User: The target is a DUF2007 domain-containing protein from Gammaproteobacteria.

Target sequence: MELVYTHPSHLVVAQARHALERLAIPCVVHNEYAAGAAGELAPIDTWPELWVTRSRDAERARLAIERAQAAIEEADWRCPRCASESPATFEFCWHCGQGRSGG

Starting minibinder: SPEAARVASGLLRILRQAESEEEGRERARFHISRMSFDSITNLLVYSPEVLPEDEKGRILIALAEEAWAAKMRENQ

Modelled complex:
């Protein structure tokens, strides 16, 4: 097993784990809750930790996490029906519900 | 995060223009539930920066937390 990522926010560690799961890389998160349960005396080493179960996966796991965190910004898109602009992450127009490709 | 700011702005427009709080909540929930796990996570991580400290901001945080938990269960 090899440690590939740690962060004080469990949300960020879960995001990193999700990136590995998309690549079918076997991984586990070491115990952010046990650190919390022991946390009255626990130092900063109680941060959630993401480990790959096979050390051979460590390098490609780190690369996958870096790529997931370096997301490219995409511009808003214009609705083909009502011309409202929606965030790139919306599949449907925020105003009228038309699909992005609407054709 | 510029992405989180754009998403927050879009969701706030929905709540602002809805005829009722319930309509706004349901429309916002629809868009959030269609977002990727990564986008929902970014919205939550950056929420102190991109969402107002009012009722609408709290509604969106609650909806994003609901969607985040649902996607976590799907990955388990």
């Amino acid at each position: 097993m090899e440690l590939v990522y740690t962060h004080p926010s469990h949300l960020v560690v879960a995001q990193a784990r999700h990136a590995l799961e998309r690549l079918a890389i076997p991984c586990v998160v070491h115990n952010e809750y046990a650190a919390g349960a022991a946390g009255e005396l626990a130092p900063i080493d109680t941060w959630p930790e993401l480990w790959v179960t096979r050390s051979r996966d460590a390098e490609r796991a780190r690369l996958a996490i870096e790529r997931a965190q370096a997301a490219i910004e995409e511009a808003d898109w214009r609705c083909p029906r009502c011309a409202s602009e929606s965030p790139a992450t919306f599949e449907f127009c925020w105003h009228c519900g038309q699909g992005r490709s609407g054709g | 995060s510029p992405e989180a700011a754009r998403v927050a702005s879009g969701l706030l427009r929905i709540l602002r223009q809805a005829e009722s709080e319930e309509e706004g909540r349901e429309r916002a929930r629809f868009h959030i539930s269609r977002m990727s796990f990564d986008s929902i996570t970014n919205l939550l991580v950056y929420s102190p920066e991109v969402l107002p400290e009012d009722e609408k901001g709290r509604i969106l945080i609650a909806l994003a937390e609901e969607a985040w938990a649902a996607k976590m269960r799907e990955n388990q």

The structures and binding outcomes discussed here are computational estimates, and none has been measured.

The first mutant has two swaps in binder helix 1: E to K at position 3 and I to E at position 14. E3 rests against the target's T89, and I14 against its W94. What happens?

Advisor: It is a far poorer predicted binder, and the model cannot place it reliably on the target. Reversing a charge or putting a carboxylate against a tryptophan could each be responsible. The starting sequence remains the working design.

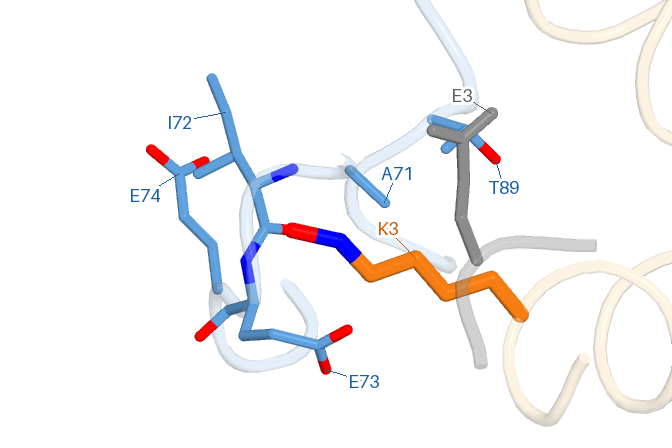
E to K at position 3 near target I72, E73 and T89, with the old side chain gray, the new one orange and target residues blue. The close-ups each come from a single predicted structure, whose polar contacts are dashed; a bond that most other predictions lack is treated as absent in the text.

User: What about R to Q at position 13 with H to W at position 31? R13, in helix 1, touches target W94 and hydrogen-bonds to the backbone of target E85. H31, in helix 2, meets target F90 and F92.

Advisor: Predicted binding is sharply reduced, again without a trustworthy binding arrangement. Glutamine may lack arginine's reach, or tryptophan may crowd the target's rings.

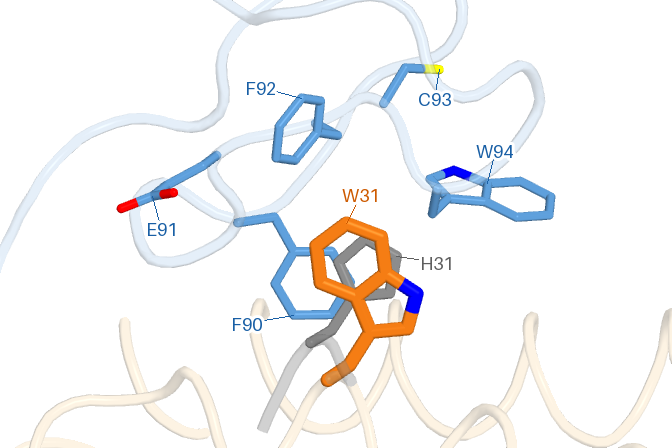
H to W at position 31, beside target F90, F92 and W94.

User: In helix 3, take F to V at position 37 and T to I at position 41. F37 lies against target A14 and H18, and T41 against target L11 and Q15.

Advisor: This mutant is much less likely to bind, by the model, and its placement is uncertain. Losing either the broad ring or the small polar side chain might spoil the fit against the target helix.

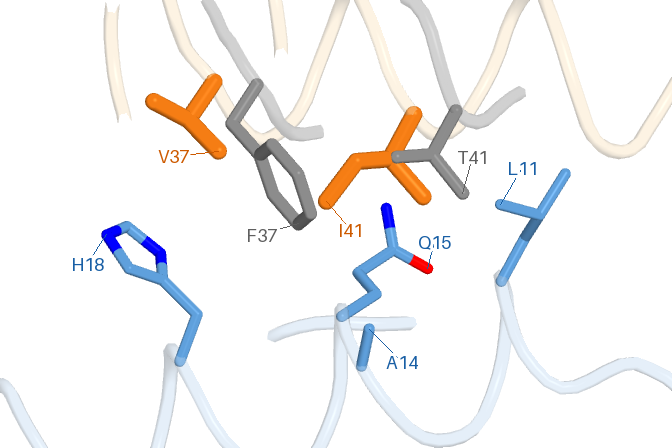
F to V at position 37 and T to I at position 41, with target L11, A14, Q15 and H18.

User: And R to Q at position 34 alone? This helix 2 arginine forms a salt bridge with target E91.

Advisor: It is expected to be a weaker binder. Q34 touches target E91 and F92, but the salt bridge is gone, as is the hydrogen bond from binder N42 to target Q15. A shorter side chain may suit this spot less well.

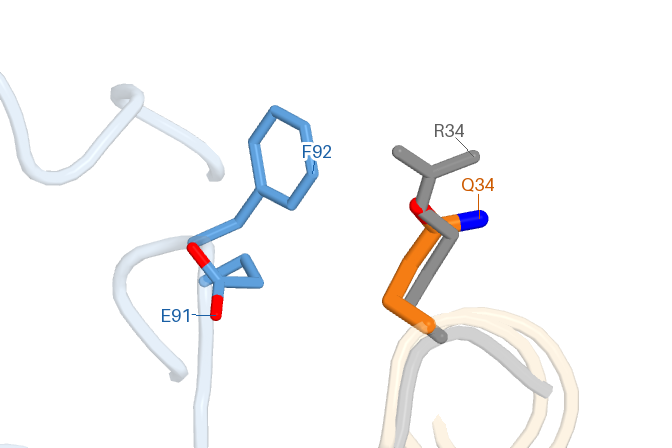
R to Q at position 34, near target E91 and F92.

User: Next is P to K at position 48 with N to S at position 75. P48, in helix 3, has no consistent target contact, and N75, in a loop, grazes target H18 and E21.

Advisor: Predicted binding is improved, and both swaps enter the working design. K48 reaches target L11, while S75 only brushes E21. Around target T89, binder E3 switches to a hydrogen bond and M35 makes contact as S39 lets go. The added contact or the removal of a helical proline may help, but the two swaps cannot be judged separately.

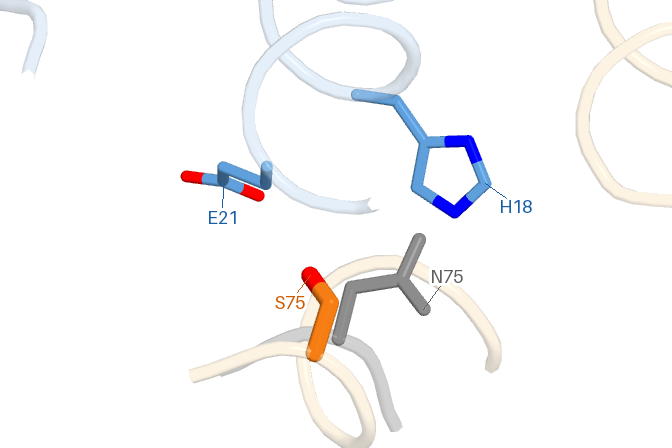
N to S at position 75, near target H18 and E21.

User: Now G to V at position 10 and D to N at position 38. G10, in helix 1, hardly reaches target P87 and F90. D38, in helix 3, has a backbone hydrogen bond to target Q15 and a salt bridge to R22.

Advisor: This is a better predicted binder, so both swaps are kept. V10 nestles against target P87, F90 and W94, and binder R6 and V7 also meet P87. N38 retains the hydrogen bond but loses the salt bridge. Filling a hydrophobic gap at position 10 is a plausible explanation, though that swap is not isolated.

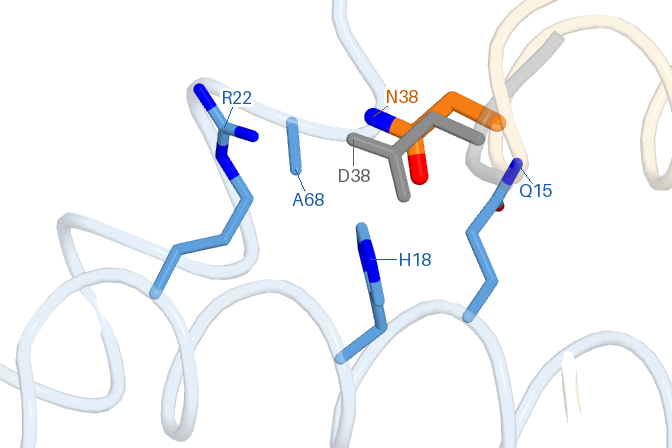
D to N at position 38, with target Q15, H18, R22 and A68.

User: What does T to V at position 41 do by itself? The threonine contacts target L11 and Q15.

Advisor: Predicted binding is greatly reduced. Valine touches the same residues, while binder W68 shifts from target A14 to H10. Threonine and valine are close in shape, so the hydroxyl may matter even though no hydrogen bond from it is evident. That would also fit the earlier isoleucine mutant.

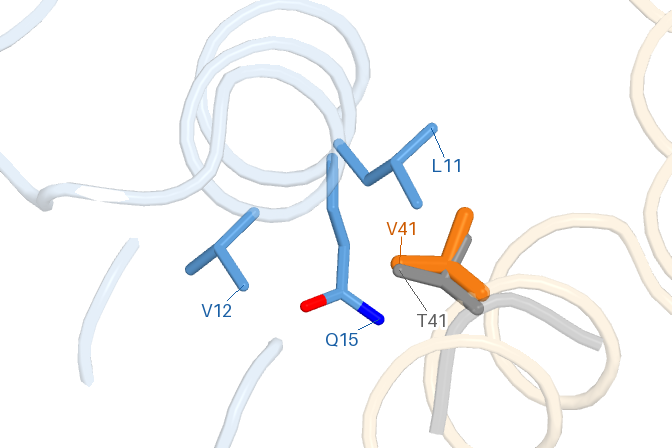
T to V at position 41, beside target L11, V12 and Q15.

User: How about M to E at position 72, in helix 4? The methionine only skims target A14 and R17.

Advisor: Predicted binding is essentially unchanged, and the swap is not kept. E72 forms a salt bridge with target R17 but also approaches the negative E32 of the target, so attraction and repulsion may cancel.

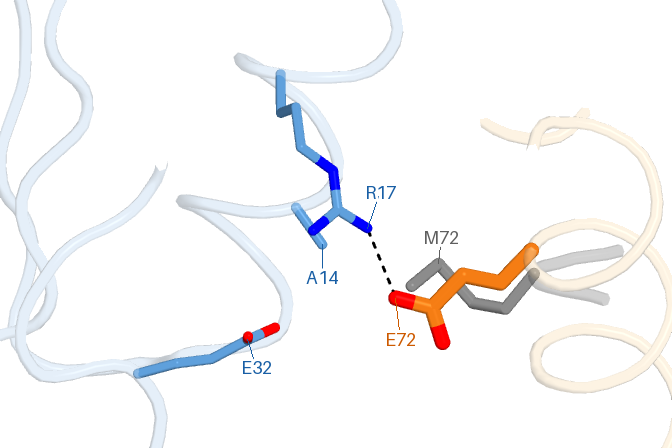
M to E at position 72, with target A14, R17 and E32.

User: Consider H to F at position 31 with M to Y at position 35. H31 sits against target F90 and F92, and M35, in the loop after helix 2, lightly touches target T89 and F90.

Advisor: The mutant is expected to be a much weaker binder. F31 adds target W94 to its neighbors and Y35 leans on F90, so the contacts do not explain the drop. Both mutants with a larger, less polar ring at position 31 fare badly, though each carries another swap.

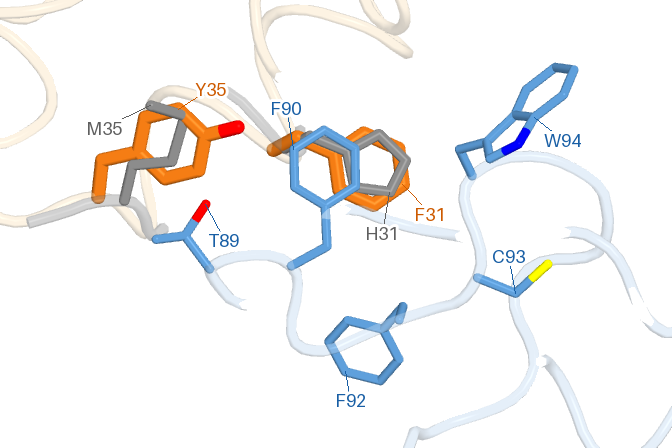
H to F at position 31 and M to Y at position 35, near target T89, F90, F92 and W94.

User: Back at position 34, what about R to I? In the working design the arginine now lies against target F92.

Advisor: Binding is less likely, by the model. I34 still touches F92. Elsewhere, binder E3 loses target T89 and binder R6 loses P87, although M35 and S39 pick up T89. Like glutamine, isoleucine is shorter than arginine, which suggests that reach matters.

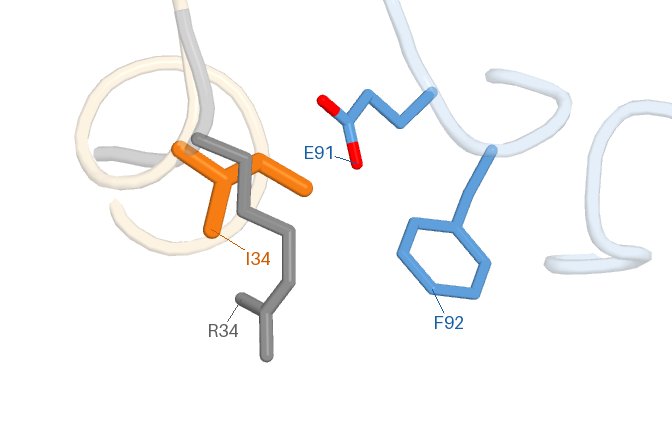
R to I at position 34, near target E91 and F92.

User: And L to N at position 44, where helix 3 touches target L11?

Advisor: Predicted binding stays about level, so the working design keeps its leucine. N44 still meets target L11, suggesting that this contact tolerates a polar side chain. Binder N38 and N42 give up their hydrogen bonds to target Q15, and N38 turns toward target Q69 and A70.

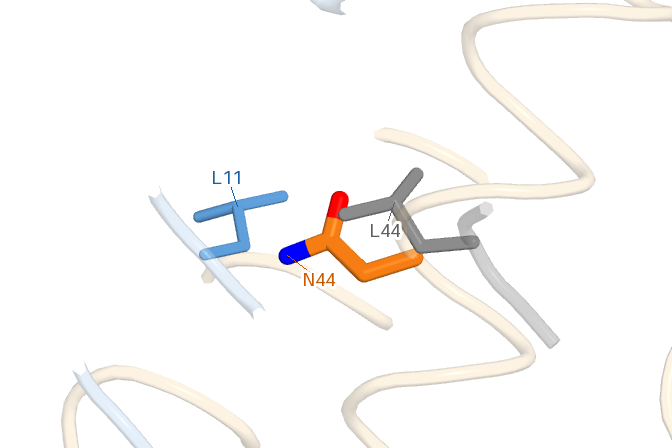
L to N at position 44, beside target L11.

User: What about E to D at position 49? This helix 3 residue makes no lasting contact with the target.

Advisor: The result is a better predicted binder, and D49 joins the working design. It makes no lasting contact either. Binder N38 now meets target A68 and Q69, binder T41 gains V12, and the hydrogen bonds from N38 and N42 to target Q15 disappear. Helix 3 may settle differently, but the L44 swap gives similar shifts without a gain, so the cause is unclear.

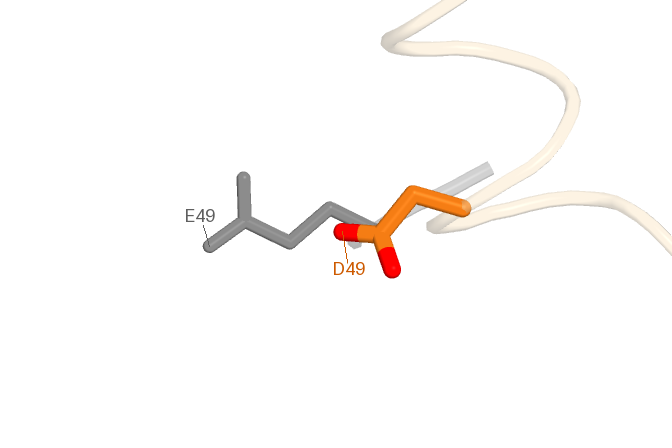
E to D at position 49, with no target residue close enough to be drawn.

User: Next, L to N at position 11 and V to I at position 45. The binder's L11, in helix 1, touches target F90, while V45, in helix 3, touches the target's own L11.

Advisor: Predicted binding is reduced. N11 only grazes target F90, and I45 has just slight contact with target L11 and V12. Both hydrophobic contacts loosen, and either could account for the loss.

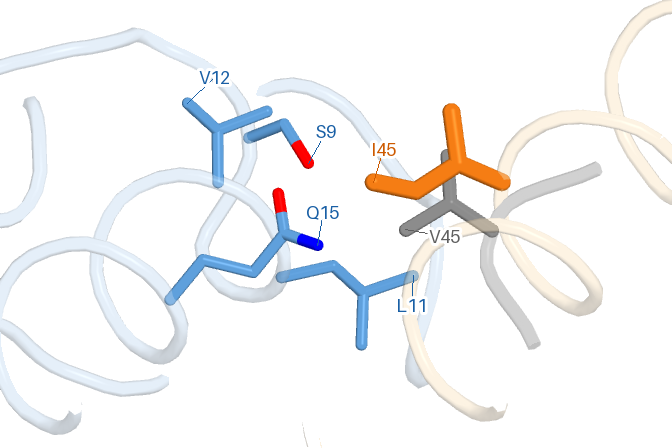
V to I at position 45, with target S9, L11, V12 and Q15.

User: Take E to Q at position 3 with F to W at position 37. E3 now lies against target I72 and T89, and F37 against target Q15 and H18.

Advisor: This one is a far poorer predicted binder. Q3 keeps only T89, and W37 only H18. Binder K48 gains target G39, but N38 leaves target A68 and Q69, and V45 leaves target L11. The bigger ring may displace helix 3, or the missing charge may matter.

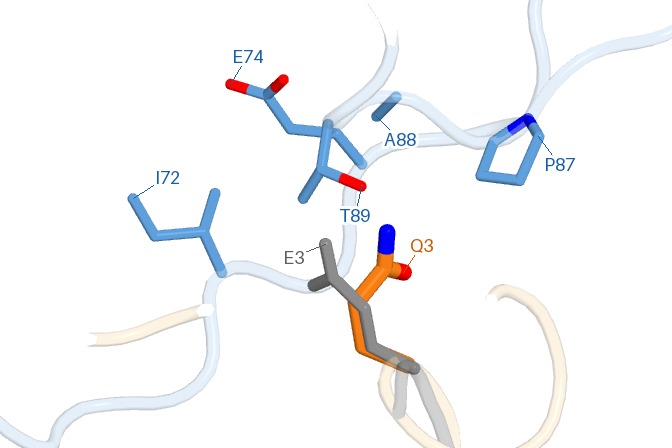
E to Q at position 3, near target I72, E74, P87 and T89.

User: What if the only swap is E to L at position 3, against the same I72 and T89?

Advisor: Predicted binding is again strongly reduced. L3 holds T89 but loses I72. Binder N38 returns from target A68 and Q69 to Q15, and T41 loses target V12. This mutant isolates position 3, and suggests that glutamate helps set how the whole binder sits.

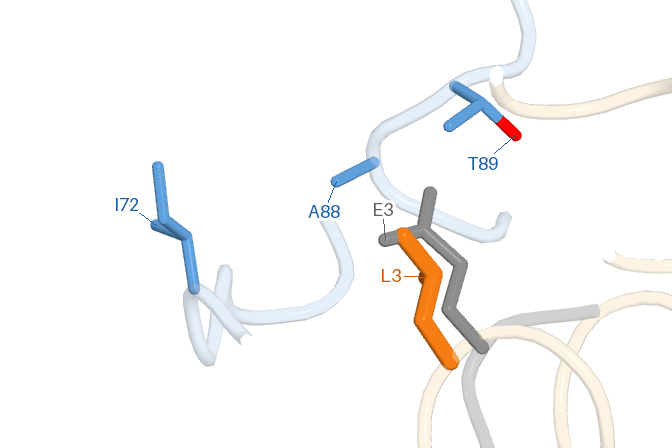
E to L at position 3, near target I72, A88 and T89.

User: And E to D at position 3 with F to W at position 37? The old contacts are again target I72 and T89 for E3, and Q15 and H18 for F37.

Advisor: By the model, it is far less likely to bind. D3 loses both contacts and sits near the like charge of target E73. W37 keeps its neighbors and adds a backbone hydrogen bond to Q15, but binder T41 and V45 lose target L11. Charge alone may not suffice at position 3, although the tryptophan clouds that reading.

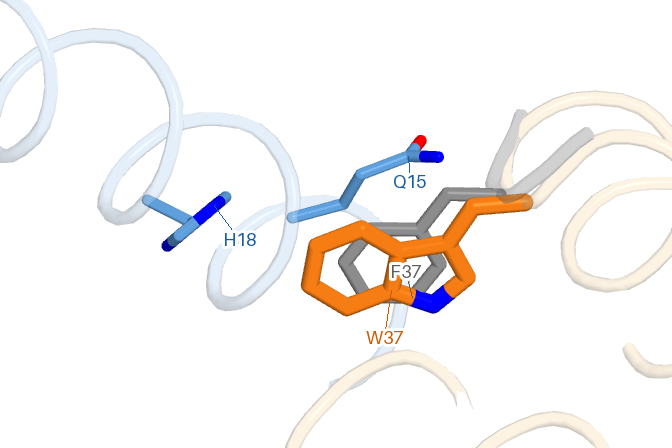
F to W at position 37, beside target Q15 and H18.

User: What about F to W at position 30 with K to Q at position 71? F30, in helix 2, meets target F92, and K71, in helix 4, brushes target H18.

Advisor: A much weaker binder is expected. Both new residues keep the old contacts. Binder Q17 and M35 gain contacts with the target's aromatic loop, but E3 loses target I72 and T89, and N38 loses A68. The larger ring may shift the binder, though the swap at 71 could contribute.

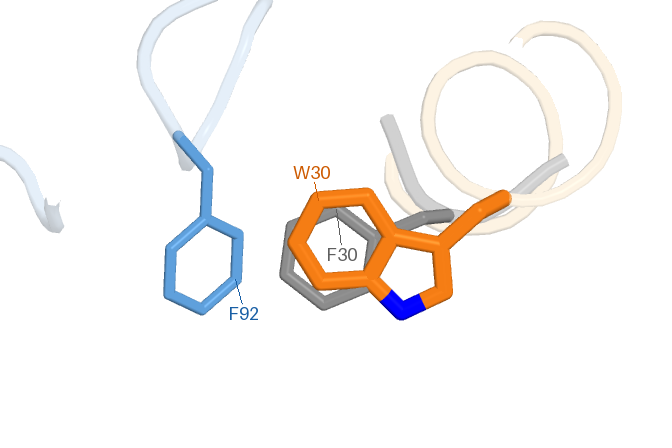
F to W at position 30, beside target F92.

User: Now V to I at position 10 and R to M at position 34. V10 contacts target P87, F90 and W94, and R34 contacts target F92.

Advisor: Predicted binding is about the same, and neither swap is adopted. I10 keeps valine's contacts, and M34 moves to target E91. Binder M35 and S39 gain target T89 as E3 loses it. Long, flexible methionine may stand in for arginine, unless the two swaps offset each other.

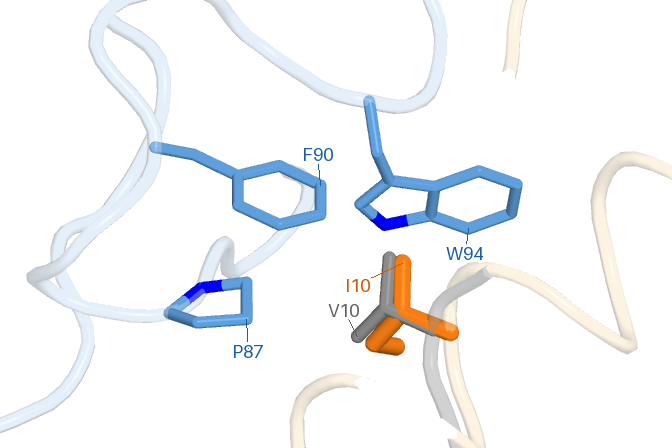
V to I at position 10, with target P87, F90 and W94.

User: Which design is best overall?

Advisor: It is the working design with G to V at position 10, D to N at 38, P to K at 48, E to D at 49 and N to S at 75. It is a far better predicted binder than the start, with a confidently modelled interface.

Final sequence: SPEAARVASVLLRILRQAESEEEGRERARFHISRMSFNSITNLLVYSKDVLPEDEKGRILIALAEEAWAAKMRESQ

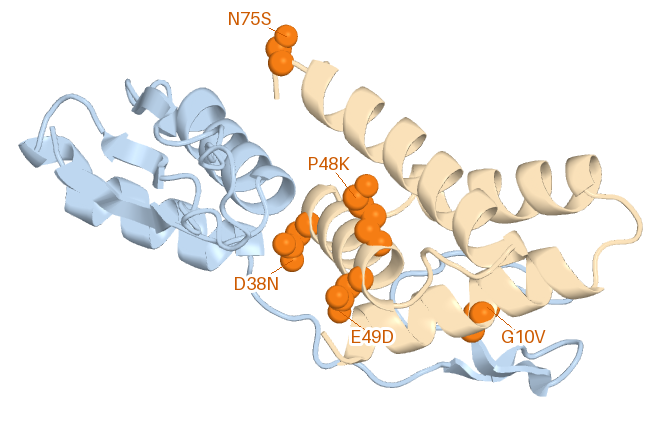
The whole final complex, with the target pale blue, the binder pale orange and side chains that differ from the start as orange spheres.

User: So what does this target want from a binder?

Advisor: The predictions favor covering two patches. One is the target loop bearing P87, T89, F90, F92 and W94. It suits a branched hydrophobic residue at binder position 10, alongside L11, I14, F30 and H31, and a long side chain at 34. Binder R13 and R27 also engage target W94, R6 pairs with target D76, and position 3 favors glutamate.

The other is the target helix bearing L11, V12, A14, Q15 and H18. Here the predictions favor binder F37, a small hydroxyl-bearing side chain at 41, and V45, with W68 alongside. Position 44 tolerates a polar residue, and a salt bridge from 38 appears dispensable.

The clearest things to avoid are leucine at 3, valine at 41, and glutamine or isoleucine at 34. Larger rings at 30, 31, 35 or 37 and polar residues at 11 or 14 also look unfavorable, though that evidence comes only from paired swaps.